# Shaping a nanobody against MTH_191

MTH_191 is a putative glutamine amidotransferase from Methanothermobacter thermautotrophicus. The site considered here comprises the end of a helix, the loop that follows it and several neighboring loops, with a mixture of charged, aromatic and aliphatic side chains.

Target sequence: CGIAGVVYKDGKLHSVGADMTRMLHALQHRGPDSAGFAIYGGLGLEENDYLLNIEVKDKPGLLDMVKETVELVSPIGSDEVIPSVENHIIYRCRITLESFSQLKPLIMDIDSIDDVIVLNGSHSFEMIKDVGSVLEIADRYDTWSKKGTHAIGHTRFSTESIVDRYHAHPFQSYIIPDITVVHNGQITNYWKIREPLERKGHIFETNNDTECIVHYVADKLASGYSLEEALEQSVKDMDGPFSYIVGTPQGVGIAKDQLGLRPGVMAENDEVFAVASEEVSLREVMDTSEVEQISPGEVRVYEI

Starting nanobody sequence: EVQLVESGGGLVQPGGSLRLSCAASGFTFSSYAMAWYRQAPGKGRELVAGISYGGSTNYADSVKGRFTISRDNAKNTLYLQMNSLRPEDTAVYYCAARIWTHSGYSDYWGQGTLVTVSS

Predicted structure:
Amino acid sequence: CGIAGVVYKDGKLHSVGADMTRMLHALQHRGPDSAGFAIYGGLGLEENDYLLNIEVKDKPGLLDMVKETVELVSPIGSDEVIPSVENHIIYRCRITLESFSQLKPLIMDIDSIDDVIVLNGSHSFEMIKDVGSVLEIADRYDTWSKKGTHAIGHTRFSTESIVDRYHAHPFQSYIIPDITVVHNGQITNYWKIREPLERKGHIFETNNDTECIVHYVADKLASGYSLEEALEQSVKDMDGPFSYIVGTPQGVGIAKDQLGLRPGVMAENDEVFAVASEEVSLREVMDTSEVEQISPGEVRVYEI
Amino acid sequence: EVQLVESGGGLVQPGGSLRLSCAASGFTFSSYAMAWYRQAPGKGRELVAGISYGGSTNYADSVKGRFTISRDNAKNTLYLQMNSLRPEDTAVYYCAARIWTHSGYSDYWGQGTLVTVSS
């Protein structure tokens, strides 16, 4: 697995989709894989608008049921259908909600439809996650043209025969808006982390340890921690070899386990911060004359 | 628009008690952490107590065991129960919220309520 992040510090739109595509492609070494992107800052939605991202099995009448369910809550604005593999389509639509608190309940209503899975809903970032190579996904979704202020991404080497878009990174929590995580490694005590969060009302959709990370970080942020404080506490609370990148509407954060067993490099100048599992990826977006290794237990936060 | 309005400050003798309230509006109160800060004359603002959206609390060492932060989500109100007050607790107390929006989070502050502890 490989993770990458890029942040343009000036707060202006840059070709972060192209940047992330090149960074992830450089991390992708063989075989059919999955890849995922969270691209922040370029979606351009009106204040109360959200983009829903829905996996629908390609069979008669099912997309109409999805649209009907959405329309009980919001008229559908712009939408599109993106053909995907294994007899599925990806349906994306813009909706308008009265408040963020309506988003998760709507997602749960759509998820109740058999053969339909909501991949995410968001306001300030676009999530792209699918099976296939980075370049196949980039062509399918046109990641090359996506602009934004920052992005995080993940690529995975897998021999699995079953397509599983929902368990691909990034993962998202809905406790607060638009928090995403990509992760390399394992959280070996994730059940101990998950149990208290469930008691606080977090709803876990998977048994994936990365989902535990995003809920943990969201819980700390909702509890008044700064991003840096949340990440520092996670390094103390979580066991196992891990590196993760969190995306927020304001920037990115990075944490590495105290033993530092997963590779990671970063570089920064006055305009750009970048992080990646391998230096070859970092070089896709920055002159690498000042590349740093991510230290054991290190936390770094870059906010625009 | 987010508004935070404190009340309950006043003059109290050492050892006394006060309860501060903060009425919140303009956001989904139950979804966000809240905090009390204070600022003594000639000093910077300092955190007194915080409470998460789920009710978990944290306190500055100087107030542990004496102050209790709580929230009533049905009334959109944050509270600070202050017991065993000392002259060094004299300060303007501010209600604060960190509200995560689609563009990130922002800190919001009330106008403050004065607490004076003296004989």
């Amino acid at each position: 697995c490989g993770i990458a992040g890029v942040v343009y510090k000036d707060g202006k739109l840059h070709s972060v989709g192209a940047d992330m595509t090149r960074m992830l492609h450089a991390l992708q070494h063989r075989g059919p894989d999955s890849a995922g992107f969270a691209i922040y800052g370029g979606l351009g939605l009106e204040e109360n608008d959200y983009l829903l991202n829905i996996e629908v099995k390609d069979k008669p009448g099912l997309l109409d049921m999805v649209k009907e369910t959405v329309e009980l809550v919001s008229p559908i604005g712009s939408d599109e259908v993106i053909p995907s593999v294994e007899n599925h389509i990806i349906y994306r639509c813009r909706i308008t909600l009265e408040s963020f608190s309506q988003l998760k309940p709507l997602i749960m209503d759509i998820d109740s439809i058999d053969d339909v899975i909501v991949l995410n809903g968001s306001h300030s970032f676009e999530m792209i996650k699918d099976v296939g190579s980075v370049l196949e996904i980039a062509d399918r979704y046109d990641t090359w043209s996506k602009k934004g202020t920052h992005a995080i991404g993940h690529t995975r080497f897998s021999t699995e025969s079953i397509v599983d878009r929902y368990h691909a990174h990034p993962f998202q929590s809905y406790i607060i808006p638009d928090i995403t995580v990509v992760h390399n490694g394992q959280i070996t005590n994730y059940w101990k982390i998950r149990e208290p969060l469930e008691r606080k009302g977090h709803i876990f959709e998977t048994n994936n340890d990365t989902e535990c990370i995003v809920h943990y970080v969201a819980d700390k942020l909702a509890s008044g921690y700064s991003l840096e404080e949340a990440l520092e506490q996670s390094v103390k609370d979580m066991d196992g070899p891990f590196s993760y990148i969190v995306g927020t509407p304001q920037g990115v954060g990075i944490a590495k386990d105290q033993l530092g067993l997963r590779p990671g490099v970063m570089a920064e100048n006055d305009e750009v911060f970048a992080v990646a599992s391998e230096e070859v990826s970092l070089r896709e977006v920055m002159d690498t004359s000042e590349v740093e290794q991510i230290s054991p237990g290190e936390v770094r936060v870059y906010e625009i | 628009e987010v508004q935070l309005v404190e009340s309950g400050g006043g003059l109290v003798q050492p050892g006394g008690s006060l309860r501060l309230s903060c009425a919140a509006s303009g956001f989904t109160f139950s979804s966000y952490a809240m905090a009390w800060y204070r600022q003594a004359p000639g000093k910077g603002r300092e955190l007194v107590a915080g409470i998460s959206y789920g009710g978990s609390t944290n306190y500055a060492d100087s107030v542990k065991g004496r102050f209790t932060i709580s929230r009533d989500n049905a009334k959109n109100t944050l509270y600070l129960q202050m017991n065993s007050l000392r002259p060094e607790d004299t300060a303007v107390y501010y209600c604060a919220a960190r509200i995560w929006t689609h563009s990130g989070y922002s800190d919001y502050w009330g106008q403050g309520t004065l607490v004076t502890v003296s004989s």

Residues are numbered sequentially along each chain, not by an antibody convention. All structures and binding effects here come from computation, not measurement. Each mutant is built from the best design so far, called the reference, and compared with it. The first reference is the starting nanobody, which has no reliable placement on the target.

## The CDR loops

The swaps S56N in CDR2 and A97T in CDR3 are predicted to leave the complex as poor as before. The nanobody still lacks a credible binding mode, so there are no contacts to compare, and neither swap is kept.

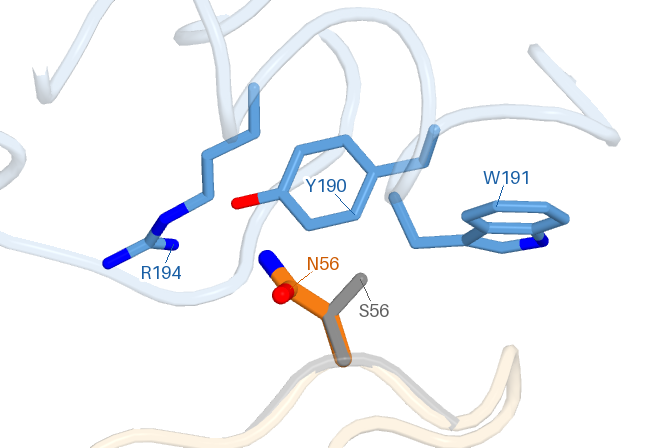
S56N near target Y190, W191 and R194, with the old binder laid onto the new pose, the old side chain gray, the new one orange and target residues blue. Each close-up shows one of several predicted models, with close polar atoms joined by dashes; a bond that most other predictions lack is treated as absent in the text.

Computationally, the mutant carrying T101V and H102S in CDR3 binds just as poorly as the reference. Removing a hydroxyl and an imidazole ring leaves its placement uncertain, and both swaps are dropped.

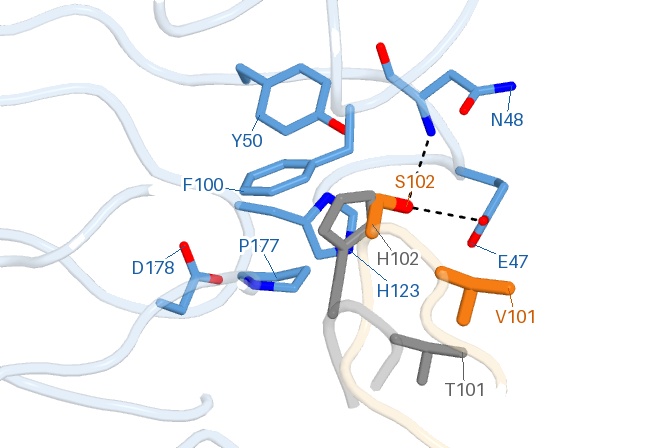
T101V and H102S with target residues including E47, Y50, H123 and P177.

The N58D mutant, altered in CDR2, is predicted to be neither a stronger nor a weaker binder. The added negative charge does not settle the nanobody on the target, and the reference stays.

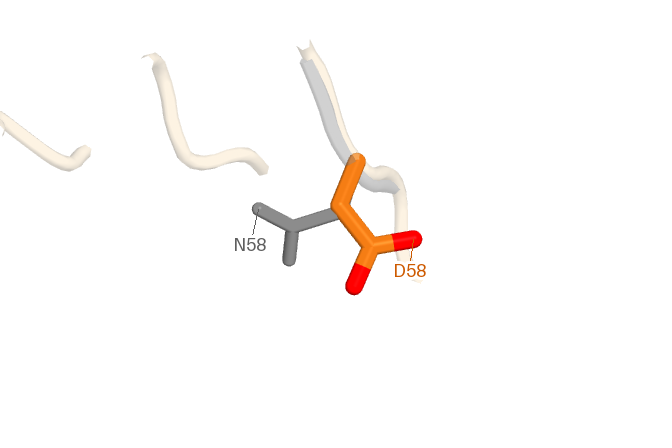
N58D, with the old binder laid onto the new pose and no target residue near enough to draw.

Combining N58D with S31D in CDR1 and D107S in CDR3 greatly improves predicted binding, and this mutant becomes the reference. A defined pose appears, in which binder D58 forms a salt bridge with target K220 and both hydrogen-bonds to and rests against target Y225. The lysine and tyrosine suit a carboxylate, although target D219 puts a like charge nearby.

Binder D31 and S107 make no lasting contact. Since N58D alone does not help, at least one of these other swaps appears to matter indirectly.

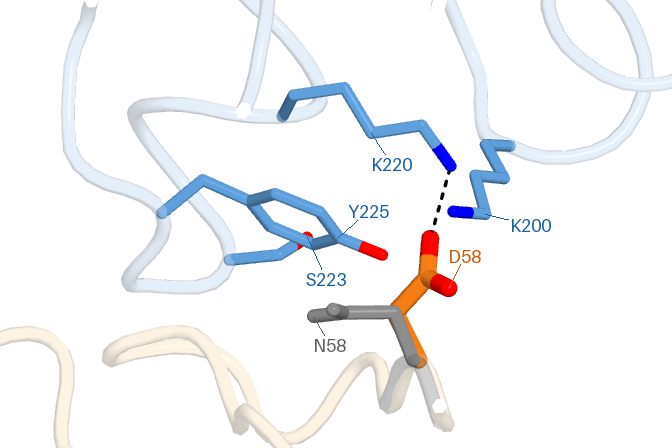
N58D among target K200, K220, S223 and Y225, with the old binder laid onto the new pose.

## The aromatic residues and their neighbors

With A33S, A35Y, Y53F, H102Y and G104Q, spread over all three CDRs, the nanobody ends up binding far worse in the prediction. In the reference, binder H102 hydrogen-bonds to the backbone of target E47 and lies against E47, Y50 and H123. The binder's small A33 and A35 graze target G224, while its G104 skims target P249 and Q250.

The mutant has no dependable pose and is discarded. Larger side chains may crowd these close approaches, but no single swap can be blamed.

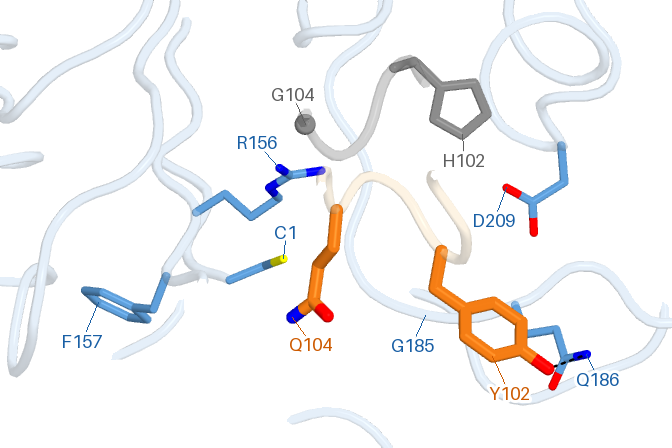
H102Y and G104Q near target C1, R156, F157 and Q186, with the old binder laid onto the new pose.

Together, S52F, Y53V and S56Q in CDR2 and W100H and Y105L in CDR3 are predicted to destabilize the complex severely. In the reference, binder W100 sits against target I176, I179, L221 and T248, and binder Y105 makes a backbone hydrogen bond to target Q250. The three CDR2 residues make only glancing contact.

The defined pose is lost, and the reference stays. Histidine may cover the largely hydrophobic patch less well than tryptophan, and binder F52 may crowd target A222 and S223, but these effects cannot be separated.

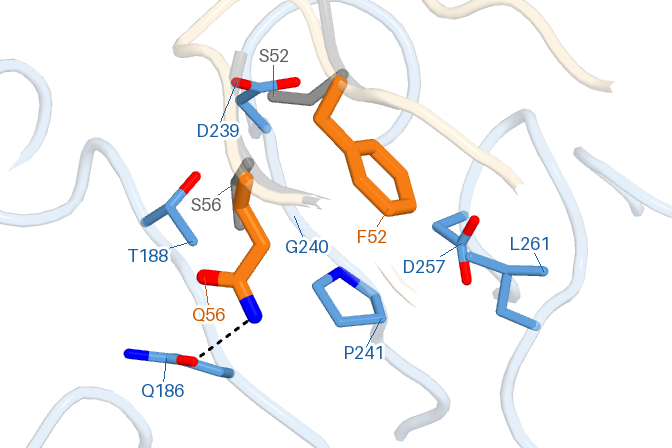
S52F and S56Q near target Q186, T188, D239 and P241, with the old binder laid onto the new pose.

## The interface rim and the base of CDR3

Computationally, the mutant carrying D31S, Y53S and S107D binds far less favorably than the reference and is set aside. Binder Y53 only brushes target I175 and A222 in the reference, and positions 31 and 107 have no steady partner. These sparse contacts do not explain why the placement becomes unreliable.

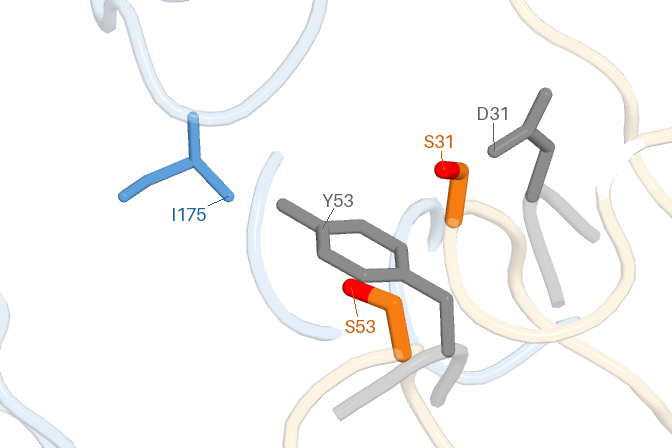
Y53S and D31S with target I175.

The mutant built with D31S, Y53S, S56N, A96V and S107Q is predicted to be the stronger binder and becomes the reference. Where binder S56 only skims target K200 and S223, the longer N56 packs against K200, which may contribute. Binder S53 keeps a light touch on target A222, while positions 31, 96 and 107 make no consistent contact.

Because D31S and Y53S are tolerated here, aspartate at 107 is the likeliest liability in the previous mutant, although the additional swaps could be compensating.

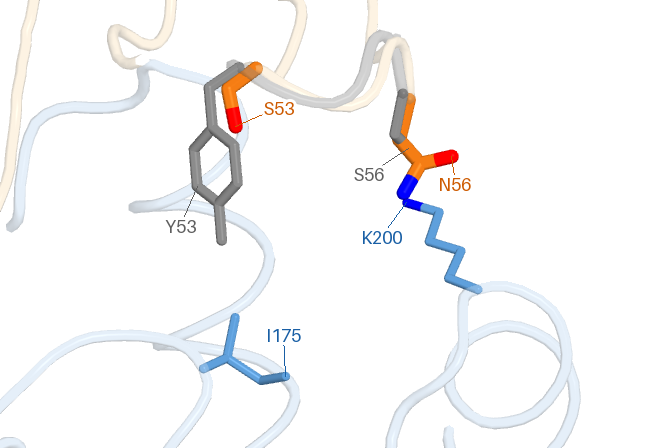
S56N and Y53S with target I175 and K200.

With S106T in CDR3, predicted binding is slightly impaired, so serine stays. Neither side chain holds a contact with the target, which leaves the small cost of the extra methyl group unexplained.

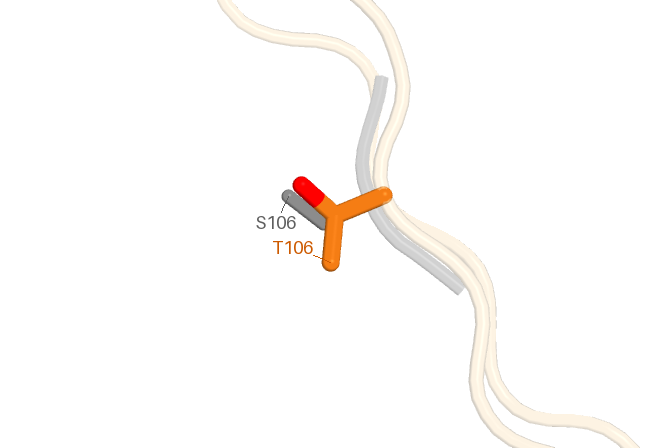
S106T, with no target residue near enough to draw.

As for Q107K, the nanobody is expected to bind far worse, and glutamine stays. Binder Q107 has no steady target partner, yet lysine alone is enough to lose the defined pose. Given the results with aspartate, this position seems to prefer a neutral side chain, perhaps through an effect on the shape of CDR3.

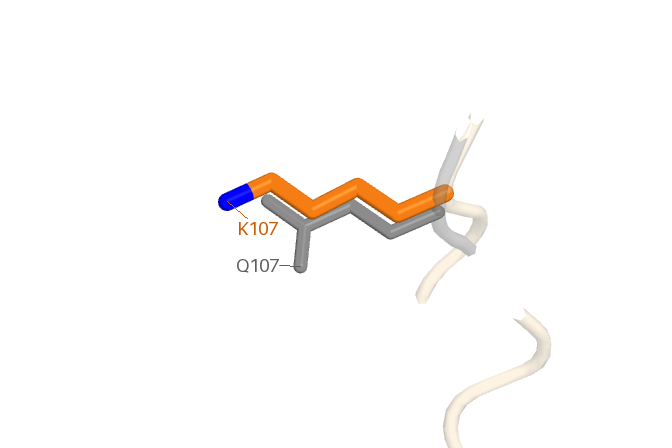
Q107K, with no target residue near enough to draw.

## Around the target's helix end

The swaps A35S, S53T and I99Y, one in each CDR, slightly stabilize the modelled complex, and all three enter the reference. Binder positions 35 and 53 still just reach target G224 and A222, respectively, and position 99 still has no regular partner.

Elsewhere, binder R98 gives up a salt bridge with target E229 and gains packing against target Y225. The adjacent I99Y might cause this shift, but no mutant isolates it.

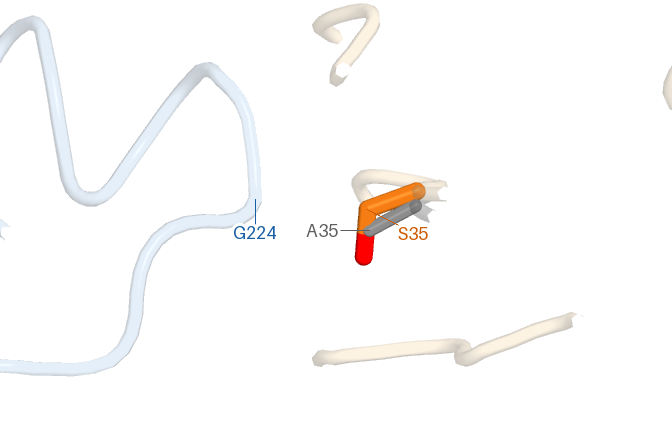
A35S beside target G224.

Computationally, the D58E mutant binds comparably to the reference and is not adopted. The longer glutamate forms salt bridges with both target K200 and K220 while remaining near D219. However, the hydrogen bond to target Y225 disappears, as does the packing of binder R98 on that ring. Gains and losses plausibly cancel.

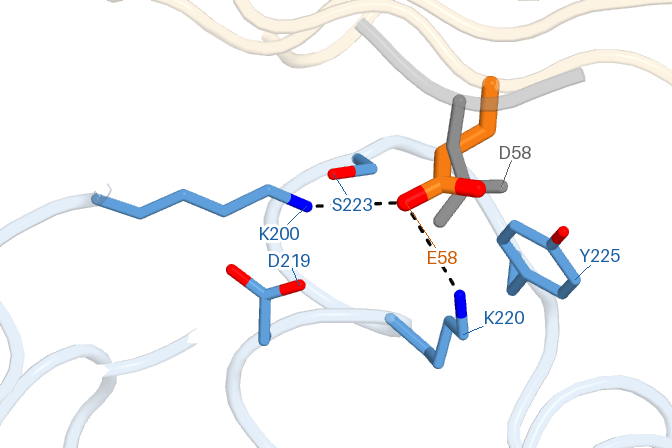
D58E among target K200, D219, K220, S223 and Y225.

The A33V mutant, altered in CDR1, is predicted to be neither stronger nor weaker, so alanine stays. Valine turns light contact into packing against target A222 and S223. Binder Y37 gains a hydrogen bond to the backbone of target G224, and binder H102 gains packing on target F100 and P177.

In exchange, the backbone hydrogen bond between binder I51 and target S223 is lost. Binder D58 escapes the like charge of target D219 but loses its hydrogen bond to Y225. The interface appears to rearrange without net benefit.

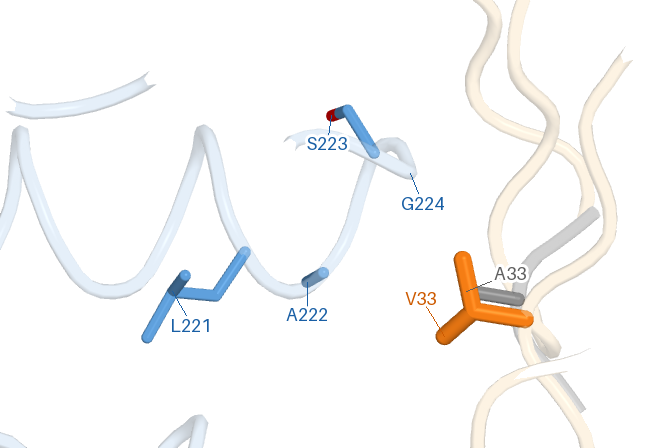
A33V beside target L221, A222, S223 and G224.

With S31D and D58E together, predicted binding is essentially unchanged, and the reference stays. Binder E58 again pairs with target K200 and K220 and forfeits the hydrogen bond to Y225, here packing on both S223 and Y225. Binder position 31 has no lasting contact as either serine or aspartate.

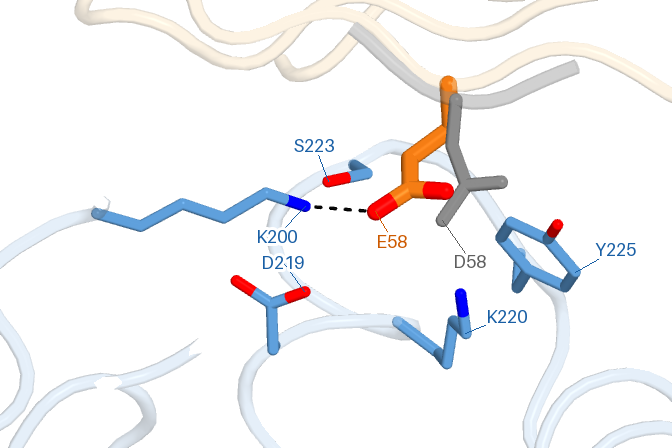
D58E in the double mutant, with target K200, D219, K220, S223 and Y225.

## The whole interface

The best design carries A35S, Y53T, S56N, N58D, A96V, I99Y and D107Q relative to the start. It is predicted to bind far better than the starting nanobody, with moderate confidence in the modelled interface.

Final sequence: EVQLVESGGGLVQPGGSLRLSCAASGFTFSSYAMSWYRQAPGKGRELVAGISTGGNTDYADSVKGRFTISRDNAKNTLYLQMNSLRPEDTAVYYCVARYWTHSGYSQYWGQGTLVTVSS

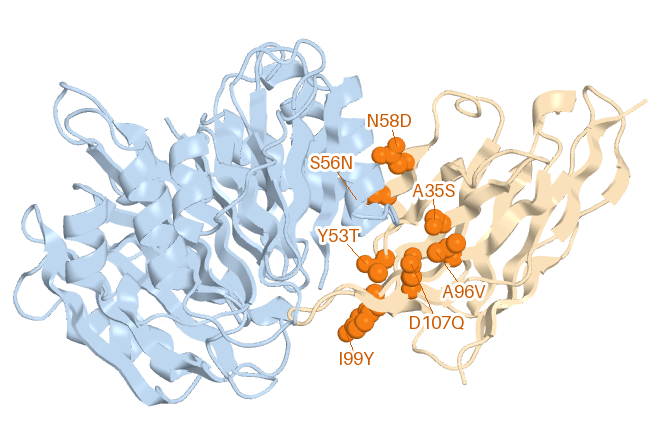
The final complex, with the target pale blue, the binder pale orange and side chains that differ from the start as orange spheres.

The predictions favor a binder that grips the target's helix end and the loop after it. An acidic side chain at binder position 58, either aspartate or glutamate, pairs with target K220. Binder L47, D58 and R98 pack around target Y225, while binder I51 bonds to target S223 backbone to backbone, and framework Y37 hydrogen-bonds to target E229.

In CDR3, the favored designs keep a large hydrophobic W100 against target I176 and L221, a hydrogen-bonding H102 ring among target E47, Y50 and H123, and Y105 against target Q250. These positions are changed only in groups, so their individual importance is inferred from contacts.

The predictions also favor small to modest side chains at binder positions 33 and 35, and a neutral polar residue such as glutamine or serine at 107. They argue against a charge at 107, and against adding bulk at several close approaches while replacing the CDR3 rings that meet the target.